Researcher: The target is the protein with UniProt accession Q0ATU2: MLDKKARIRTSREYRNVFEKGKRLSGRFLIIYYVENALDNNRFGFITNKKIGMAVIRNRIKRQLRAIVREYQGQVKNKHDIVLVARAGIGKSSFEGMEKDYIAIMKKAGLFARNANKID

The starting antibody Fv, numbered sequentially along each chain, is: VH: QVQLVQSGAEVKKPGASVKVSCKASGYTFTSYDINWVRQATGQGLEWMGWMNPDSGNTGYAQKFQGRVTMTRNTSISTAYMELSSLRSEDTAVYYCAKDLSYYETSYFDYWGQGTTVTVSS VL: QSVLTQPPSVSAAPGQKVTISCSGSSSNIGDNYVSWYQQLPGTAPKLLIYDNDKRPSGIPDRFSGSKSGTSATLGITGLQTGDEADYYCGTWDSSLSAEYVFGGGTKLTVL

Folding the sequences together gives this model.
Amino acid sequence: MLDKKARIRTSREYRNVFEKGKRLSGRFLIIYYVENALDNNRFGFITNKKIGMAVIRNRIKRQLRAIVREYQGQVKNKHDIVLVARAGIGKSSFEGMEKDYIAIMKKAGLFARNANKID
Amino acid sequence: QVQLVQSGAEVKKPGASVKVSCKASGYTFTSYDINWVRQATGQGLEWMGWMNPDSGNTGYAQKFQGRVTMTRNTSISTAYMELSSLRSEDTAVYYCAKDLSYYETSYFDYWGQGTTVTVSS
Amino acid sequence: QSVLTQPPSVSAAPGQKVTISCSGSSSNIGDNYVSWYQQLPGTAPKLLIYDNDKRPSGIPDRFSGSKSGTSATLGITGLQTGDEADYYCGTWDSSLSAEYVFGGGTKLTVL
């Protein structure tokens, strides 16, 4: 579970990332990201009701949180990052989501070079 | 400049089908859903469904389930709505609208000009 | 007819203020962000308010929105004759089959 301080919580915080941040699309995910004024990263997760029923959306959110937690030590600090699940994500595997996340975060330049995986 | 340009007016008989097109420009067509909304003369707005142009996935209002099909052709940035088994009650203006589906809400930021479909015998 | 309830019409003189209500339930307005649309006569709807209280670029600040519980309100100050239009609230309904719902619409007349 991501720490409370590492979570984007309010609509205003989400909107700031969408309005001021950069956007990159992957196969299953879109990320929005912007520098913040904190000493840490914050993560947000959006699953649109169009993806499916609440059970499916909640499963996808849990999987994305687990992926983000796995790699959070490799992420450059001082960023607000929102992961948006694309409509086709319900057909993906956990591994497919994970590979997509890694690729898109590398493309964004958000992974620190040689950072070790956090457990 | 985002634009949604719809096909022209249609006159149909009861029991026929109609297919309305919506050509998008000024944005990345596959990045945002297309919704369809209709409005009978002197009546309010009625949401029909959404279509994701990237995946082709759809979600239809229960009222139209089984009669509506929403599709797209990504090579020409065009969305389609087909309504079958038409009745006089389907006489309306049909709109396509672009939405921003990446919040846990949707709102329709750009709308097509509307396509009048008249169903009469 | 409409899941979201709006008054059918409201009216006020130029320069005055009017409010338009939108009443729903916990599964729609209660749980979800509300948007408002303006439809000028003979035109397509236009986004006026999103995320309960935010204005898109180009919408003047005399238009405002708010939400409390299962109700949303559109406020318009400094009324102008060009504000004569139909106004619709809209939001997702979080019930079993997740659908977007509009209010029945409110016709604003500027006297």

Modeller: Every structure and effect described here comes from a computed prediction of the interface, not from measurement.

Researcher: With H: and L: marking the binder's heavy and light chains, and target residues unprefixed, is predicted binding up, down or flat after H:S31D?

Modeller: Flat. Neither the starting design nor this variant, with its extra acid in CDR-H1, can be placed reliably on the target. The start remains the incumbent, the best design so far.

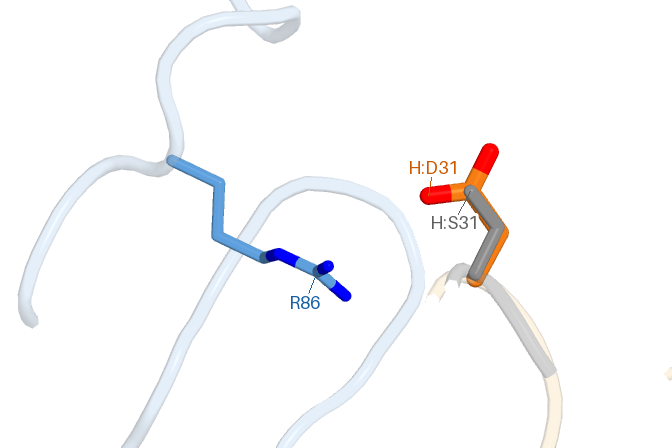
H:S31D is shown near target R86, with the old side chain gray, the new one orange and the target blue. In every panel, a dashed line is a polar contact in that particular model; the text goes by what most predictions agree on, which may be fewer bonds.

Researcher: Does H:D54Y+H:K98R+H:T105Y make a better predicted binder?

Modeller: No, it fares just as poorly. Tyrosines in CDR-H2 and CDR-H3 add aromatic surface and the arginine preserves a positive charge, but the binder's placement stays uncertain.

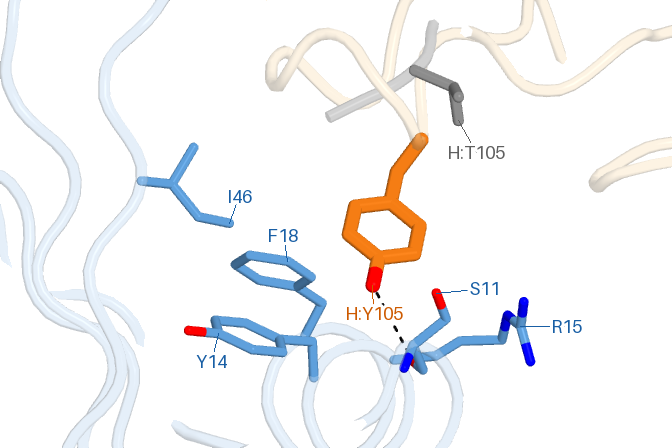
H:T105Y is shown with target S11, Y14, R15, F18 and I46.

Researcher: Describe what H:D54Y+H:K98R+L:S94Y does to predicted affinity.

Modeller: Predicted affinity holds at the same poor level. With the second tyrosine in CDR-L3 instead, there are still no trustworthy contacts to interpret.

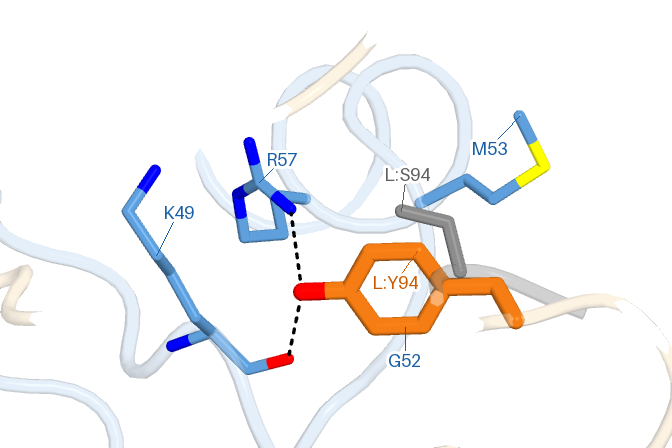
L:S94Y is shown with target K49, G52, M53 and R57.

Researcher: Up, down or flat: predicted binding after H:S31G+H:N57Y?

Modeller: Up, by a large margin, and this becomes the incumbent. A well-defined complex appears. In CDR-H1, H:G31 makes a backbone hydrogen bond with R23, while in CDR-H2, H:Y57 lies against F28, G88 and K91. Glycine may let its loop adjust, and tyrosine offers a broader packing face than asparagine, but their contributions cannot be separated.

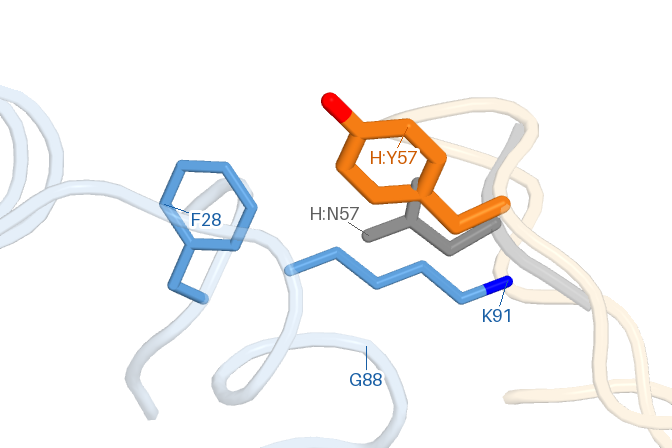
H:N57Y is shown with target F28, G88 and K91.

Researcher: Is H:G31S+H:D54Y+H:Y57N expected to improve the binder?

Modeller: No, it is about the same, so the incumbent stays. H:S31 has backbone hydrogen bonds with both R23 and S25. H:N57 gives up F28 and K91 but hydrogen bonds to the backbone of G88, and H:Y54 covers G26 as well as the R27 that aspartate touched.

This variant is simply the start plus H:D54Y, so that change alone is another route to a defined complex. Its companions in the earlier variants apparently masked the benefit.

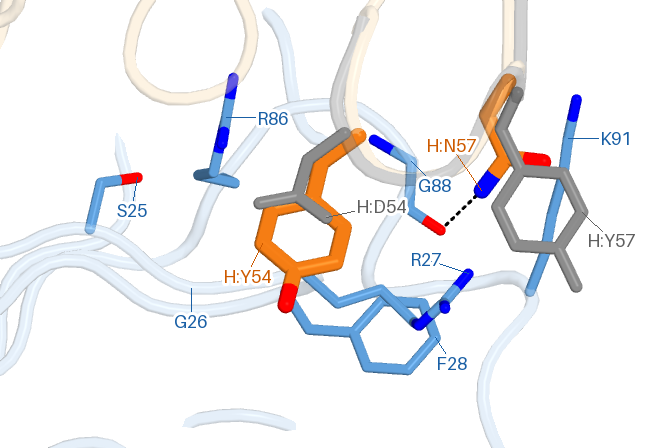
H:Y57N and H:D54Y are shown with target residues including G26, R27, F28, G88 and K91.

Researcher: How does predicted affinity respond to H:G31E+H:Y57N?

Modeller: It falls sharply, and the complex is no longer well defined. The glycine by R23 and the ring against F28 are both gone, this time without a tyrosine at H:54 that might compensate.

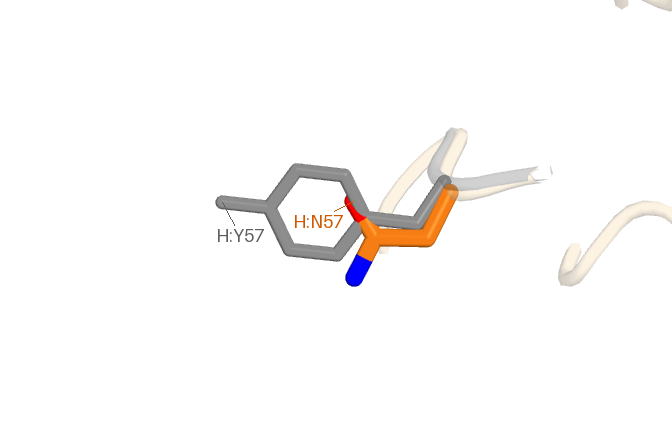
H:Y57N is shown, with no target residue near enough to draw.

Researcher: Is modelled binding up, down or flat with H:D33W+H:S55E+H:T58Y+H:D99W?

Modeller: Far down, with no dependable placement. In the incumbent, H:D33 forms salt bridges with K50 and R86, and H:D99 with K50. H:S55 grazes R27 and F28, and H:T58 has a backbone hydrogen bond with K91. Replacing two paired acids with bulky tryptophans is a plausible cause, though any of the four changes could contribute.

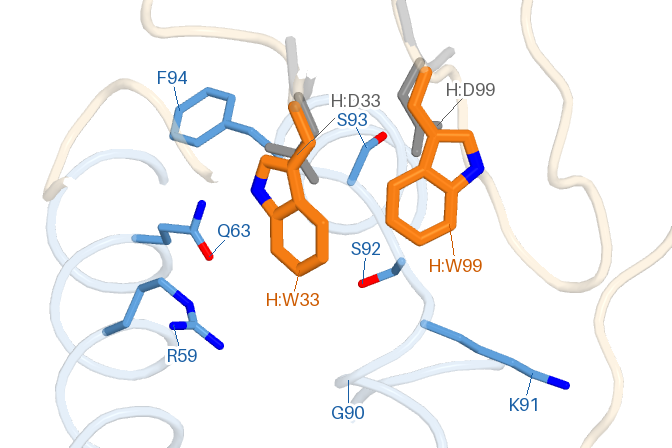
H:D33W and H:D99W are shown with target residues including R59, Q63, K91 and F94.

Researcher: Does H:G31S+H:Y57D give a better binder in the prediction?

Modeller: No, a much worse one, again without a settled position. This is the start with aspartate at H:57. It lacks tyrosine at both H:54 and H:57, and the small acid presumably cannot replace the ring's packing against F28, G88 and K91.

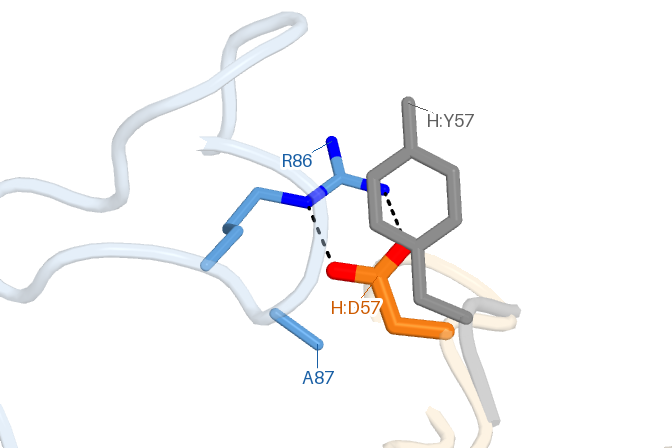
H:Y57D is shown with target R86 and A87.

Researcher: Describe the effect of H:D54Y+H:K98R+H:L100Y+H:E104Q on predicted affinity.

Modeller: Predicted affinity rises, and all four changes carry forward. H:Y54 extends the contact with R27 to G26. In CDR-H3, H:Y100 brushes R23 and Y32 where leucine had no lasting contact, H:Q104 rests on I46 as glutamate did, and H:98 has no consistent partner either way.

Elsewhere, H:Y102 gains packing against R15 and E19, and L:D31 a salt bridge with K49, while contacts from H:W50, H:T58 and H:Y103 to G88, K91 and S11 drop out. H:D54Y is a likely contributor, given its effect on the start, but it is not isolated here.

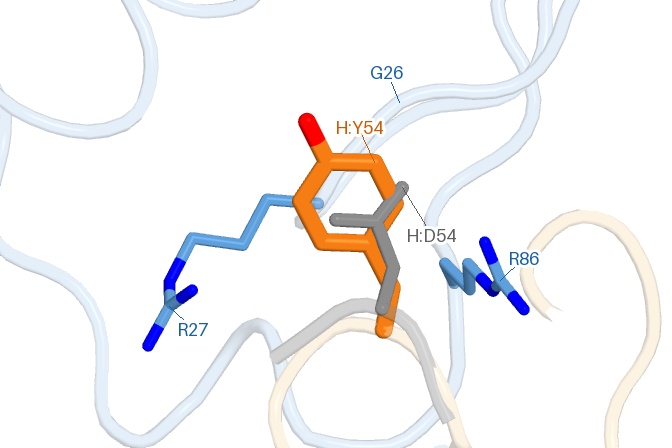
H:D54Y is shown with target G26, R27 and R86.

Researcher: Up, down or flat: computed binding after H:Q104E+L:N32S?

Modeller: Flat, and neither change is kept. H:104 still meets I46, and L:32 in CDR-L1 still meets K49. Added contacts with G88, K91 and N48 bring no net gain. The charge at H:104 seems to matter little, perhaps because both side chains offer isoleucine a similar shape.

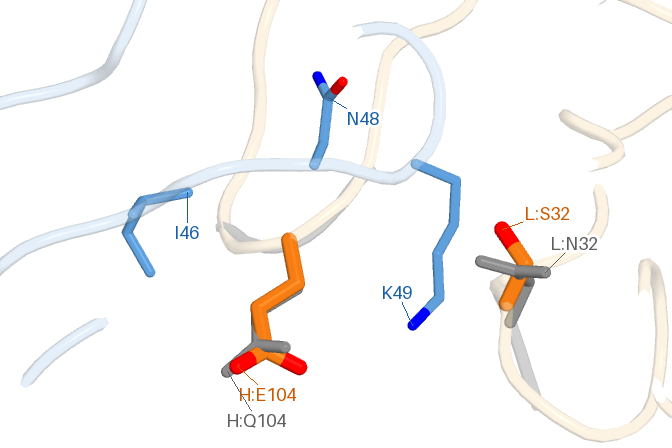
H:Q104E and L:N32S are shown with target I46, N48 and K49.

Researcher: Does H:Y57D+H:S101D+L:S97N improve predicted binding?

Modeller: Yes, slightly, making this the incumbent. In CDR-H3, H:D101 keeps serine's backbone hydrogen bond with Y32 and adds a salt bridge to K50, plus packing against I30 and V84. That may outweigh the losses at H:57, where aspartate retains only G88. L:97 has no stable target contact before or after. Losing the H:57 ring is tolerated here, possibly because H:Y54 now supports that loop.

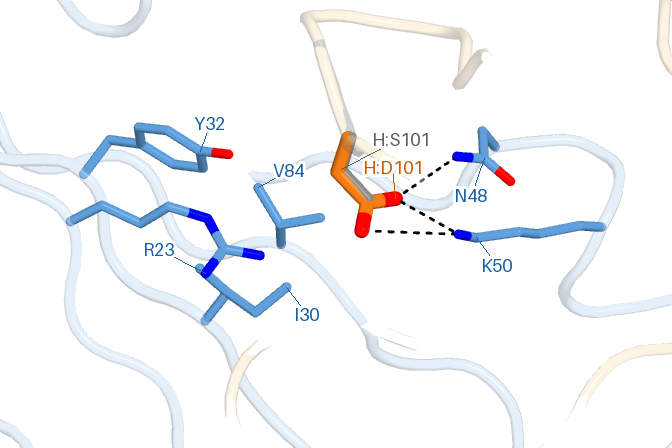
H:S101D is shown with target R23, I30, Y32, N48, K50 and V84.

Researcher: What happens to predicted affinity with L:K54R?

Modeller: It holds steady, so the lysine stays. Arginine at this CDR-L2 position forms a salt bridge with E19, but like lysine it sits near the positive R15. That lingering repulsion may limit the value of the new pairing.

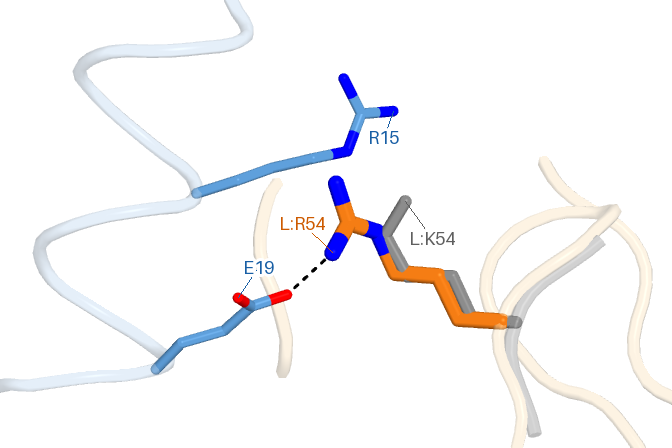
L:K54R is shown with target R15 and E19.

Researcher: Is expected binding up, down or flat after L:N32T+L:K54R+L:L96P?

Modeller: Flat, leaving the incumbent in place. L:R54 again pairs with E19 beside R15, L:T32 touches K49 as asparagine did, and L:P96 skims M53 where leucine had no regular partner. K49 gains packing from L:D31 and L:W92 but loses a backbone hydrogen bond with L:D31, which looks like an even trade.

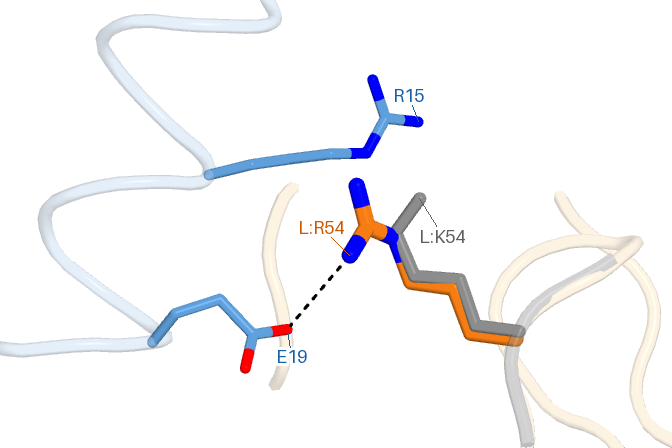
This variant's L:K54R is shown beside target R15 and E19.

Researcher: Does H:S55A+L:S94D make a stronger predicted binder?

Modeller: No, it is much the same and is not adopted. H:A55 lies against R27 as serine did. In CDR-L3, L:D94 keeps the packing against K49, reaches M53 and forms salt bridges with K49 and R57. H:D57 trades G88 for a salt bridge with R27, and L:D31 loses its backbone hydrogen bond with K49. The new charge pairs look favorable, so the contacts do not readily explain the tie.

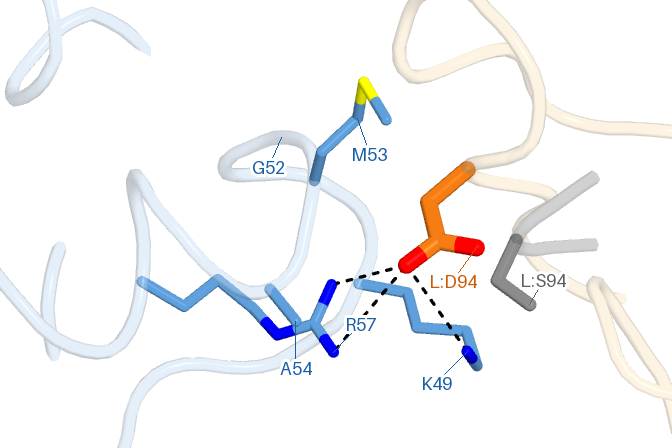
L:S94D is shown with target K49, G52, M53, A54 and R57.

Researcher: Describe predicted affinity after H:S55Y+H:Y102W+H:S106T.

Modeller: Predicted affinity falls steeply, and the binder's placement becomes unreliable. In the incumbent, H:S55 sits against R27, H:S106 lightly touches N48 and K50, and H:Y102 nestles against R15, F18 and E19, hydrogen bonding to the last. All three replacements are larger, and tryptophan lacks tyrosine's hydroxyl. Crowding or a lost hydrogen bond could be responsible, but no single change can be blamed.

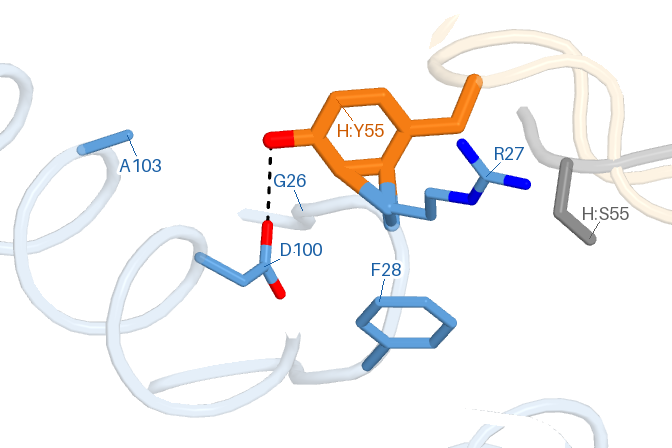
H:S55Y is shown with target residues including G26, R27 and F28.

Researcher: Up, down or flat: predicted binding after H:S55A+H:D57E+L:S94D?

Modeller: Up slightly, and this becomes the incumbent. H:A55 keeps the R27 contact, L:D94 adds salt bridges with K49 and R57, and H:E57 leaves G88 to pair with R27. Only H:D57E separates this from the H:S55A+L:S94D variant, so glutamate appears to supply the edge in this setting. Its longer reach may suit R27 better, though aspartate forms that bridge too in the earlier variant.

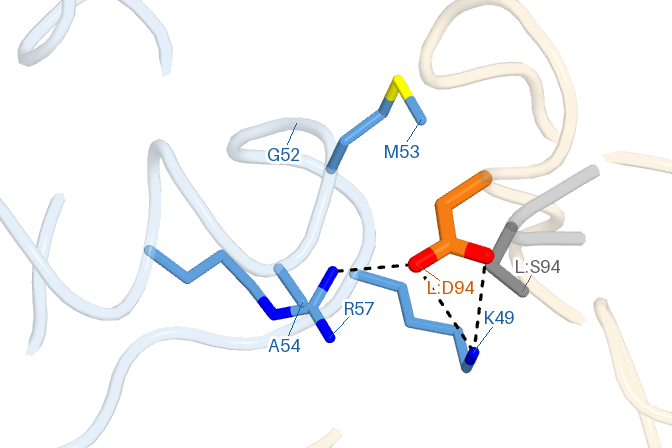
L:S94D is shown among target K49, G52, M53, A54 and R57.

Researcher: Is H:D101I predicted to make this a better binder?

Modeller: No, a worse one, so aspartate stays. Isoleucine preserves the backbone hydrogen bond with Y32 and touches K50 and V84, but loses the K50 salt bridge, the N48 hydrogen bond and the I30 contact. H:D33 picks up a bridge to K50, while CDR-H2 loses contacts with R86, G88 and K91. This lone change suggests that the site favors a small acid despite its hydrophobic neighbors.

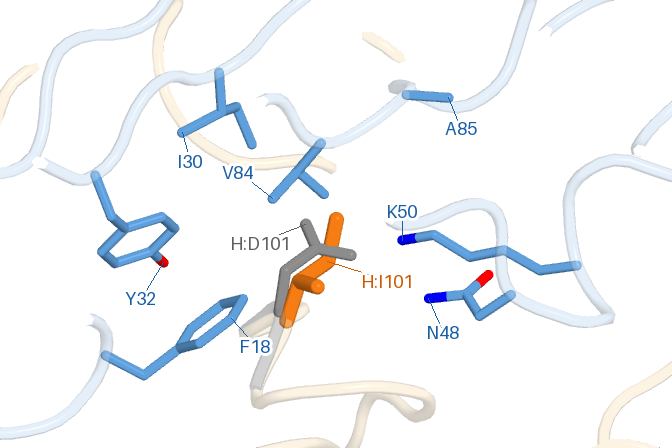
H:D101I is shown with target residues including I30, Y32, N48, K50 and V84.

Researcher: Which design comes out best overall?

Modeller: The incumbent carrying H:S31G+H:D54Y+H:S55A+H:N57E+H:K98R+H:L100Y+H:S101D+H:E104Q+L:S94D+L:S97N. Its interface is confidently modelled, and its predicted binding is far better than that of the start.

Its sequence is: VH: QVQLVQSGAEVKKPGASVKVSCKASGYTFTGYDINWVRQATGQGLEWMGWMNPYAGETGYAQKFQGRVTMTRNTSISTAYMELSSLRSEDTAVYYCARDYDYYQTSYFDYWGQGTTVTVSS VL: QSVLTQPPSVSAAPGQKVTISCSGSSSNIGDNYVSWYQQLPGTAPKLLIYDNDKRPSGIPDRFSGSKSGTSATLGITGLQTGDEADYYCGTWDDSLNAEYVFGGGTKLTVL

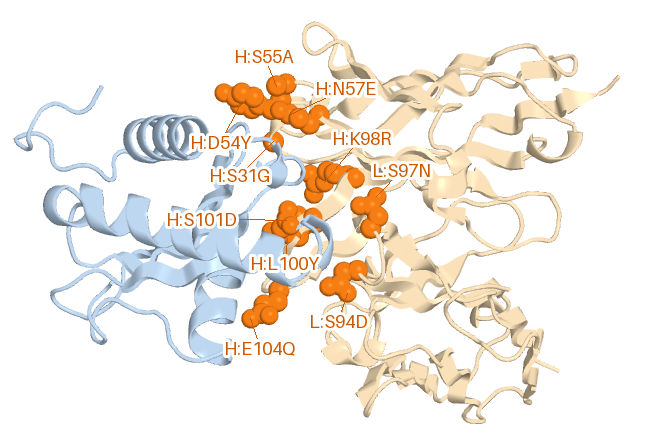
The whole final complex is shown with the target pale blue, the binder pale orange and the side chains that differ from the start as orange spheres.

Researcher: What does this target want from a binder?

Modeller: The predictions favor acids facing its basic side chains, supported by aromatic packing. The best-supported acid is H:D101, which joins H:D99 at K50. H:D33 pairs with R86, H:E57 with R27, L:D51 with R15, and L:D94 with K49 and R57.

For packing, they favor tyrosine in CDR-H2: every well-defined complex has one at H:54 or H:57, although that is no guarantee. In CDR-H3, H:Y102 and H:Y103 cover the helical surface from S11 to E19, and L:W92 lies against K49 and K50. Small residues fit at H:31, where glycine and serine both allow backbone hydrogen bonding, and at H:55 beside R27. H:104 accepts glutamine or glutamate.

The predictions argue against swapping the acids around K50 for hydrophobic residues, leaving both H:54 and H:57 without tyrosine, or enlarging H:55, H:102 and H:106 together. They also caution against assuming that every salt bridge helps, since the variant that adds one at L:54 leaves predicted binding about where it was.